# Mutations at the interface of a nanobody and a peptide deformylase-like protein

The target was the peptide deformylase-like protein from Bradyrhizobium diazoefficiens.

Target sequence: MVGACMTIRPLVRYPDRRLAIPARPVTAFDDELRELAADLLDTMRAAPGIGITAPHIGVPLRVVVLELDAKDGARTYVNPEITWASPEMIMHREGSVSMPGVNDEVQRHARVRISYWDLDGTMQTEDSEALRAVCHQHEIDQLDGMFWIQRLSRLKRERLVKKFEKMSRG

Starting nanobody, numbered sequentially along the chain: EVQLVESGGGVVQPGGSLRLSCAASGFTYDLPIMAWYRQAAGIERELIASITFGGRTYYVDSVKGRFTISRDNSENTMYLQMNSLRAEDTGLYYCARYEGLWQGETYWGQGTLVTVSS

Predicted complex (target, then binder):
């Protein structure tokens, strides 16, 4: 039964250089894109996580999947872009499927407006706040090759990397 | 300080049911991913189910359709309803909490033993 199998893709792990490479725009809205989105969803759920990008599985394309709420389900964002950000800022504790076991507080805009394309190639906009706004900023950074720890102060980042390396020695 | 306390384990016959609970306290943020792991003798812990703060669930194939994970965010408690239990479900069941939005720091409970035997 083709397409019925769950596909869990290997996660790219910090400090893999692929996490620092800006992703390319999607130009074709085809079955390969739909398969990628399905693989991302399966991989995110099994990690587990609430958000994932194609770069997190080593595919350098601008595709994000978020699933924050069972009620709203998963949503795929192709070529997403922040088009407005609030002056108000919030702090949220973040981590990454690519750097399991560590987290720290990151400052983000409290609200954002994003534009994106759905899997059918239809342009969409979304106003987001709170957790969803944080997720958009986090994942779009990743599409730009900016891993989340780059938003930390140098001291916090150094401590967090040391902690991660200690945990990974096992 | 985050603490996770599992309860509800015990001895049950094949085909029986158990409901596990995981009471969480001391965490600073309300948005964790929580999960149940299982450890059988001589085997590494395996993820069996997870649930996000917003109620999205994941199950490994071996428990899908038999186990149900749920959470009560107002009580900071996660549950695992285990039905149609089999001998291979025997093991130590751990509650896990991921601090941070994307599988950040992991906190573990002490585990609760489930024994399925006739």
């Amino acid at each position: 039964m083709v397409g019925a199998c769950m596909t869990i893709r290997p996660l790219v792990r910090y400090p893999d250089r692929r996490l620092a490479i800006p992703a390319r725009p999607v130009t074709a809205f085809d079955d390969e894109l739909r398969e990628l989105a399905a693989d991302l969803l399966d991989t995110m759920r099994a990690a587990p996580g609430i958000g994932i990008t194609a770069p997190h599985i080593g595919v350098p394309l601008r595709v994000v999947v978020l699933e924050l709420d069972a009620k709203d389900g998963a949503r795929t964002y192709v070529n997403p872009e922040i088009t407005w950000a609030s002056p108000e800022m919030i702090m949220h504790r973040e981590g990454s499927v690519s750097m399991p076991g560590v987290n720290d507080e990151v400052q983000r805009h409290a609200r954002v407006r994003i534009s994106y394309w759905d899997l059918d190639g239809t342009m969409q906009t979304e106003d987001s706040e709170a957790l969803r706004a944080v997720c958009h900023q986090h994942e779009i950074d990743q599409l730009d090759g900016m891993f989340w720890i780059q938003r930390l102060s140098r001291l916090k980042r150094e401590r967090l990397v040391k902690k991660f390396e200690k945990m990974s020695r096992g | 300080e985050v603490q996770l306390v599992e309860s509800g384990g015990g001895v049950v016959q094949p085909g029986g049911s158990l409901r596990l609970s995981c009471a969480a306290s001391g965490f600073t943020y309300d948005l964790p991913i929580m999960a149940w792991y299982r450890q059988a003798a001589g085997i590494e812990r395996e993820l069996i189910a997870s649930i996000t703060f917003g109620g999205r669930t994941y199950y490994v194939d071996s428990v899908k359709g038999r186990f149900t994970i749920s959470r009560d965010n107002s009580e900071n408690t996660m549950y695992l309803q285990m039905n149609s239990l089999r001998a291979e479900d025997t093991g130590l069941y751990y509650c896990a909490r991921y601090e941070g939005l994307w599988q950040g720091e992991t906190y573990w409970g002490q585990g609760t033993l489930v024994t399925v035997s006739s």

All structures and binding changes were predicted by a computational model, and none was measured.

## 1. L31F and I33L

For L31F with I33L, both in CDR1, the model expected binding to fall. The binder's Leu31 had rested against target Leu131, whereas Phe31 found no stable partner. Binder Leu33 kept target Pro48 and Gly49 but lost Ile50, and binder Ser50 lost Pro48. Both side chains remained hydrophobic, so shape was the likelier problem. The starting design remained the current lead.

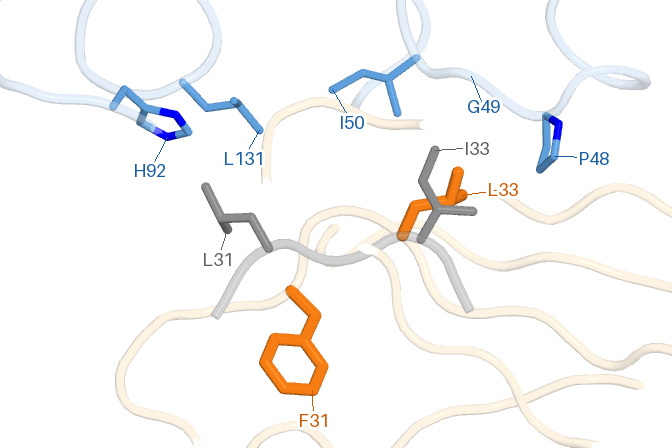
I33L and L31F near target Pro48, Ile50, His92 and Leu131, with old side chains gray, new ones orange and target residues blue. Here and below, any dashes link polar atoms that lie close in one sampled model; the text follows the consensus of the predictions, so the two can differ.

## 2. Y29E and Y58E

Once Y29E and Y58E were introduced, the nanobody was predicted to bind far more loosely, and both were discarded. Tyr29 in CDR1 had lain against target Arg93, and Tyr58 in CDR2 against target Met6, Arg45 and Ala46. The variant could not be placed reliably. Although glutamate can pair with arginine, it probably could not replace the broad packing surface of these rings.

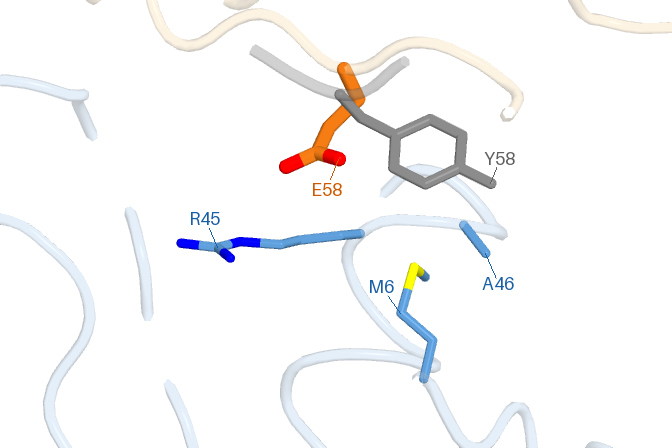
Y58E beside target Met6, Arg45 and Ala46.

## 3. Y29F and Q103G

Predicted affinity for Y29F with Q103G was compromised, leaving the current lead unchanged. Gln103 in CDR3 had touched target Pro48 and hydrogen-bonded to the backbones of Ala47 and Gly101. No dependable structure emerged, but glycine removed a side chain and may have loosened the loop. The binder's Tyr29 lost only its hydroxyl, although that effect was not tested separately.

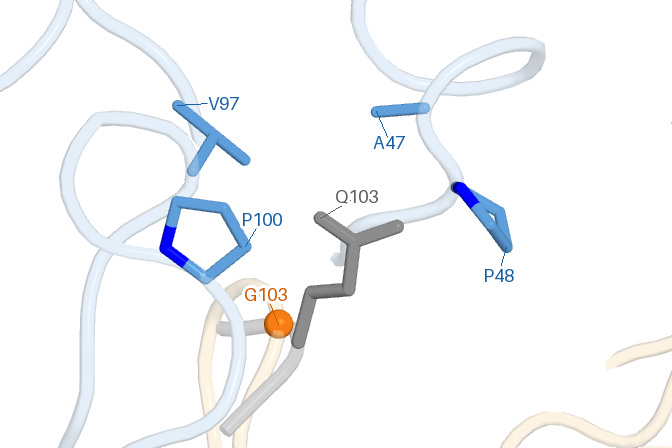
Q103G among target Ala47, Pro48, Val97 and Pro100.

## 4. F53I and E99L

The model expected F53I with E99L to weaken binding, and neither was kept. Phe53 in CDR2 had no persistent target contact, while Glu99 in CDR3 made a backbone hydrogen bond to target Asn103. Leucine could in principle make that bond too, and the variant's placement was uncertain, so the contacts did not explain the loss.

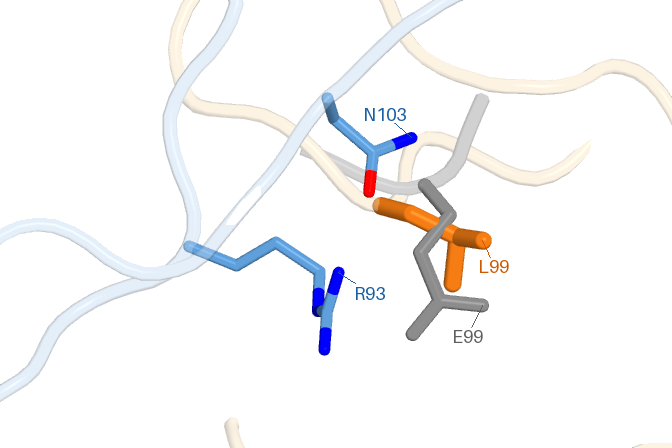
E99L near target Arg93 and Asn103.

## 5. W102F and Q103R

With W102F and Q103R in CDR3, the nanobody was predicted to bind about as before, so the current lead stood. Binder Phe102 kept tryptophan's packing against target Ile50, Gly51, Cys135, His138 and Glu139, but exchanged hydrogen bonds to Gly51 and Glu139 for backbone bonds with Ser96 and Val97. Binder Arg103 preserved the bond to target Ala47 and reached Val97 and Pro100. Gains and losses may have balanced.

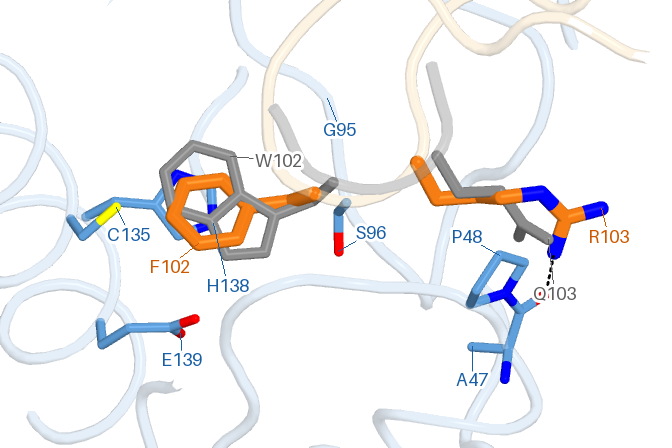
W102F and Q103R with target Ala47, Ser96, Cys135, His138 and Glu139.

## 6. G54I and L101N

Computed affinity for G54I with L101N was severely compromised, and the pair was dropped. Gly54 in CDR2 had shared a backbone hydrogen bond with target Ala70. Leu101 in CDR3 had nestled among target Ile50, His92, Leu131 and Val134. No reliable complex was obtained, but polar asparagine plausibly suited that largely hydrophobic patch poorly, and isoleucine may have strained CDR2.

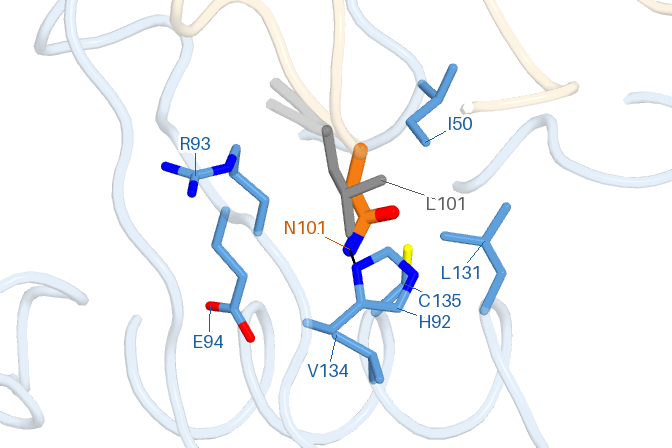
L101N amid target Ile50, His92, Leu131 and Val134.

## 7. G55D and T106V

For G55D in CDR2 with T106V in CDR3, the model expected binding to rise, and this variant became the current lead. Binder Asp55 only grazed target Ala70, as glycine had, and binder Val106 lost threonine's marginal contact with target Gly101. The binder's Arg56 gained a hydrogen bond to the backbone of target Glu67, while its Ile33 lost target Ile50. These small shifts did not clearly explain the improvement.

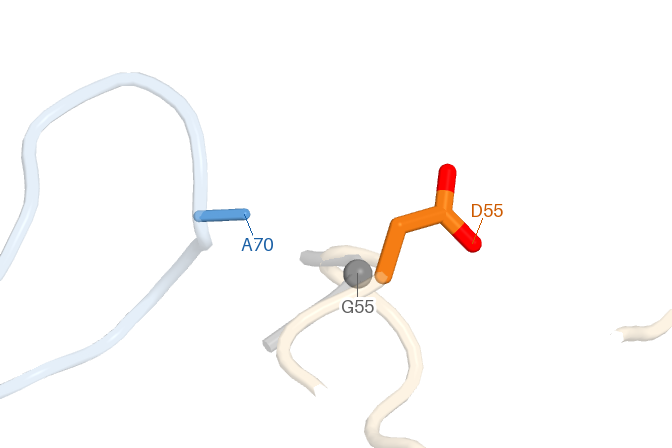
G55D next to target Ala70.

## 8. L31P and G54P

Once L31P and G54P were introduced, predicted binding was much looser, and neither was retained. Binder Leu31 had only brushed target His92, while binder Gly54 held its backbone bond to target Ala70. Proline restricts the backbone and lacks an amide hydrogen, so it may have distorted either loop, although no trustworthy structure was available to check this.

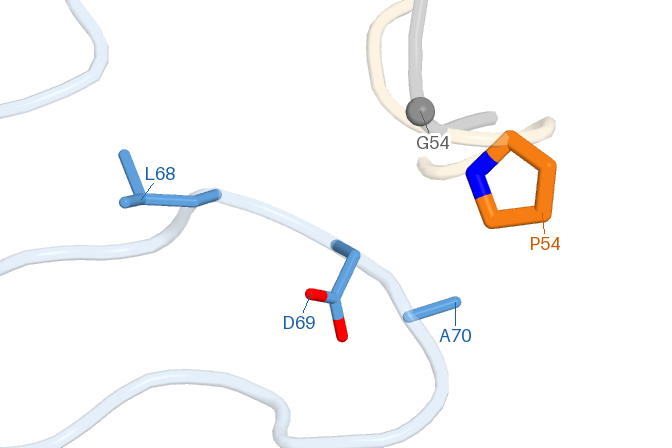
G54P beside target Leu68, Asp69 and Ala70.

## 9. L31F and W102L

Predicted affinity for L31F with W102L was greatly improved, and both entered the current lead. Binder Phe31 packed against target His92 and Leu131, where leucine had only skimmed His92. Binder Leu102 gave up tryptophan's hydrogen bond to target Glu139 but fitted against Ile50, Gly51, Cys135 and His138. The binder's Leu101 also gained target Val134 and Cys135, and its Thr28 bonded to target Arg93.

The smaller residue at 102 may have let CDR3 settle more closely. L31F had been part of a loss in variant 1, so either its value depended on context or W102L supplied the gain.

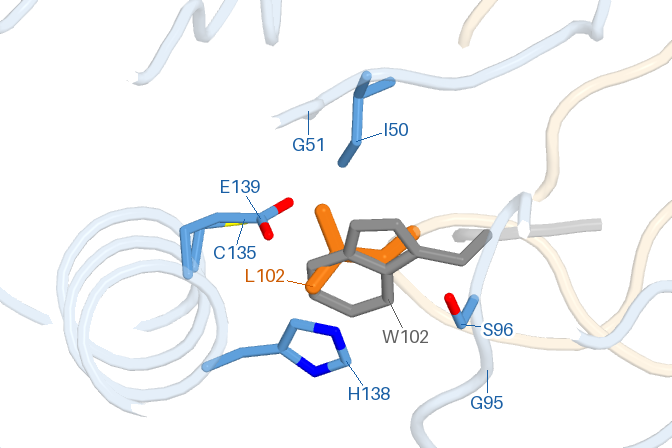
W102L among target Ile50, Gly51, Cys135, His138 and Glu139.

## 10. G54A and Y58L

For G54A with Y58L, both in CDR2, the model expected binding to fall sharply, and the current lead stood. Binder Gly54 had bonded to target Ala70, and binder Tyr58 had covered target Met6, Arg45 and Ala46. The variant's binding mode was unresolved. Even a methyl group may have disturbed the backbone at 54, or leucine may have been a poor substitute for the flat ring.

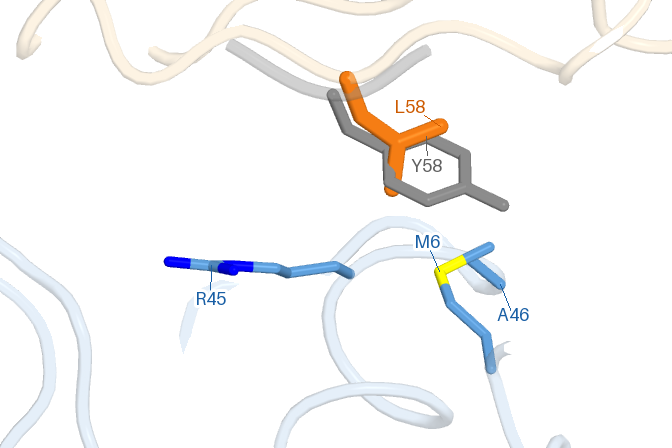
Y58L near target Met6, Arg45 and Ala46.

## 11. Y29W and L102Q

With Y29W and L102Q in place, the nanobody was predicted to bind more loosely, and both were set aside. Binder Trp29 retained target His92 and Arg93. Binder Gln102 added hydrogen bonds to target Gly51 and Glu139 but lost packing with Ile50 and Cys135. Target Arg93 also lost its bonds to binder Thr28 and Glu99. The new polar bonds apparently failed to repay these losses and the cost of burying an amide.

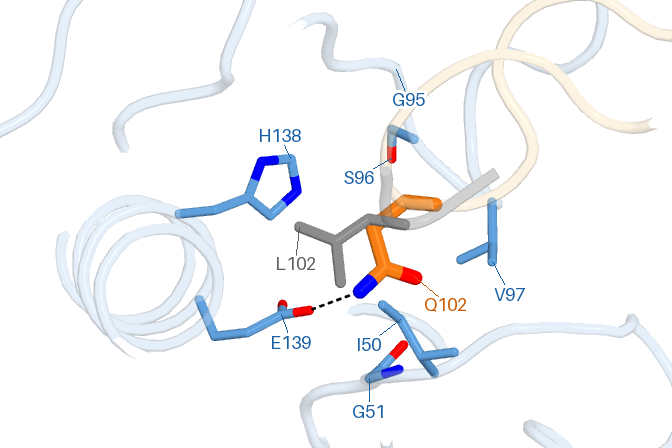
L102Q with target Ile50, Gly51, His138 and Glu139.

## 12. G54P and E105Y

Modelled affinity for G54P with E105Y was heavily compromised, and the variant was discarded. Glu105 in CDR3 had formed a salt bridge with target Lys163, which neutral tyrosine could not reproduce. Proline again replaced the glycine bonded to target Ala70. Either change could have been responsible, and the complex could not be modelled with confidence.

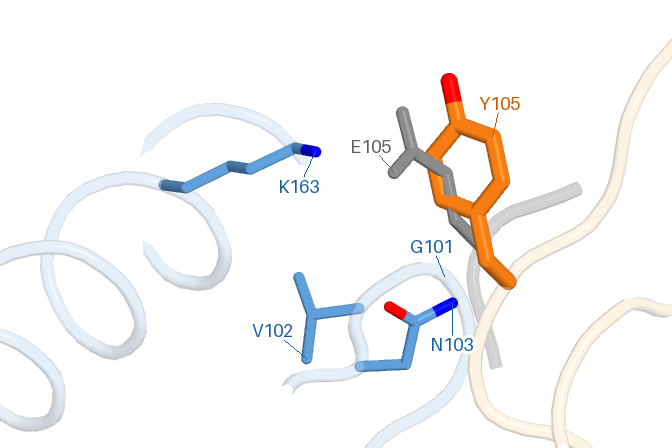
E105Y near target Gly101, Val102, Asn103 and Lys163.

## 13. L102W and Q103G

The model expected binding to decline with L102W and Q103G, so neither was carried forward. Binder Trp102 regained the bond to target Glu139 but lost packing against Ile50 and Gly51. Binder Gly103 lacked glutamine's bonds to the target backbone at Ala47 and Pro48. The binder's Leu101 traded backbone bonds with target Arg93 and Gly95 for one with Ile50, suggesting that CDR3 had shifted.

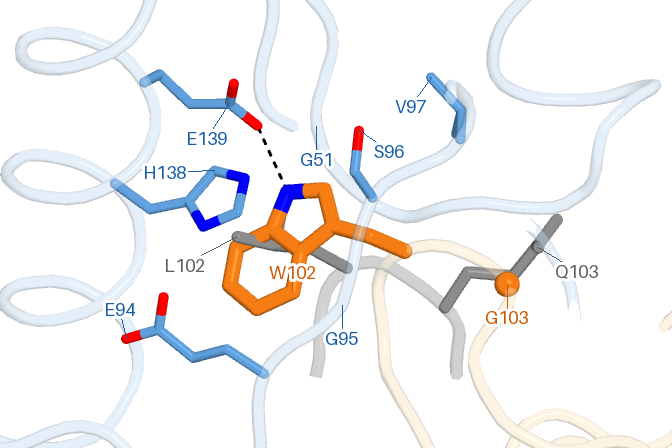
L102W and Q103G beside target Glu94, Gly95, Ser96, Val97 and Glu139.

## 14. P32A and I33L

Once P32A and I33L were introduced in CDR1, the nanobody was predicted to bind more tightly and became the current lead. Binder Ala32, like proline, made no lasting contact, and binder Leu33 kept target Pro48 and Gly49. In CDR2, Thr52 gained packing with target Leu68 and Arg56 with target Ala70 and Gly73, although some contacts with target Ala46, Pro48 and Gly49 disappeared. Removing proline may have let the loops readjust, but the mutations were not tested separately.

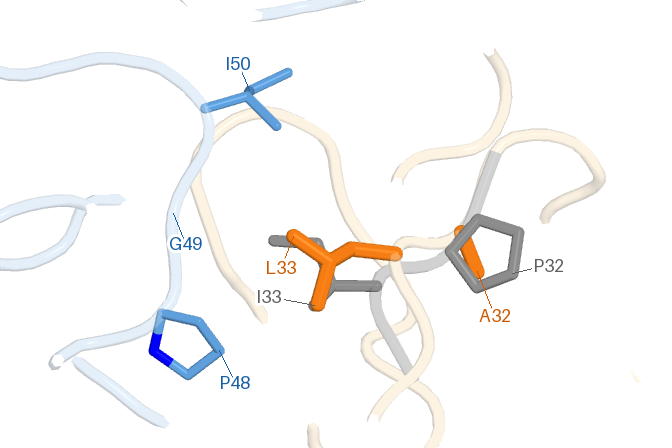
I33L and P32A near target Pro48, Gly49 and Ile50.

## 15. F31L and L102P

Predicted affinity for F31L with L102P was severely compromised, and both were rejected. Binder Leu31 kept target Leu131 but lost His92. Binder Pro102 gained a backbone bond with target Ile50 but no longer reached Cys135. The binder's Thr28 lost target Arg93, and its Leu101 lost target Val134. Several contacts gained in variant 9 were thus undone, which probably outweighed the new ones.

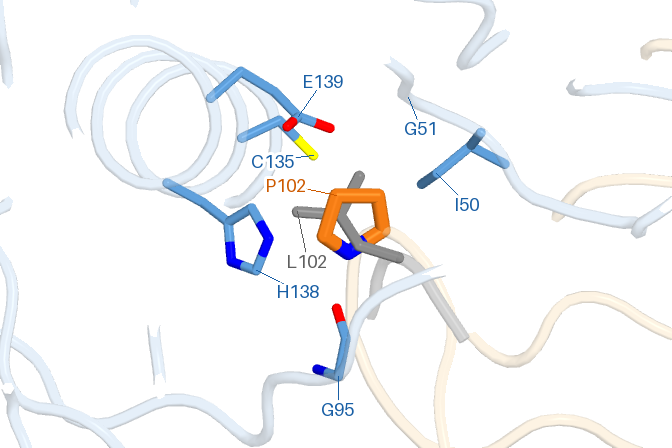
L102P among target Ile50, Gly51, Cys135, His138 and Glu139.

## What the predictions favored

Variant 14 was the best design, with predicted binding far stronger than at the start. It carried L31F, P32A, I33L, G55D, W102L and T106V.

Final sequence: EVQLVESGGGVVQPGGSLRLSCAASGFTYDFALMAWYRQAAGIERELIASITFGDRTYYVDSVKGRFTISRDNSENTMYLQMNSLRAEDTGLYYCARYEGLLQGEVYWGQGTLVTVSS

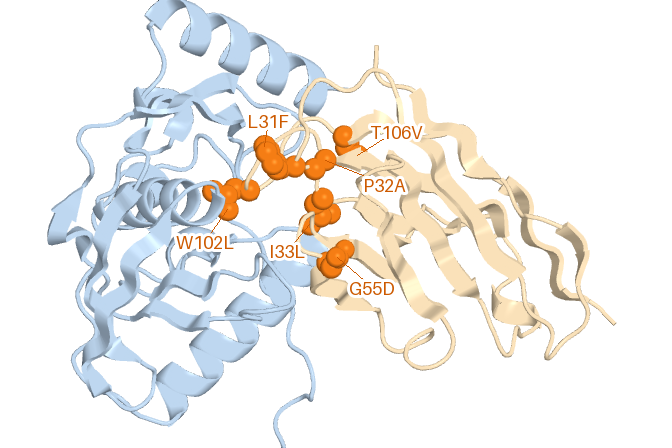
The final complex, with the target pale blue, the binder pale orange and side chains that differ from the start as orange spheres.

CDR3 carried much of this confidently modelled interface. The predictions favored leucine at binder position 101, against target Ile50, His92, Leu131 and Val134, and at 102, against target Ile50, Cys135 and His138. Binder position 103 appeared to need a long polar side chain able to bond to the target backbone at Ala47. The binder's Glu99 and Glu105 supplied acidic partners for target Arg93 and Lys163.

Around this core, the favored binder had aromatic rings at 29 and 31 beside target His92, and at 58 against target Arg45. It also had an aliphatic residue at 33 against target Pro48, arginine at 56 paired with target Glu67, and glycine at 54 beside target Ala70.

The predictions argued most consistently against replacing binder Gly54, since every variant that did so fared far worse. They also disfavored variants with polar amides at binder positions 101 or 102, proline at 31 or 102, glycine at 103, or no ring at 58. Because all mutations came in pairs, these preferences for individual positions remained inferences.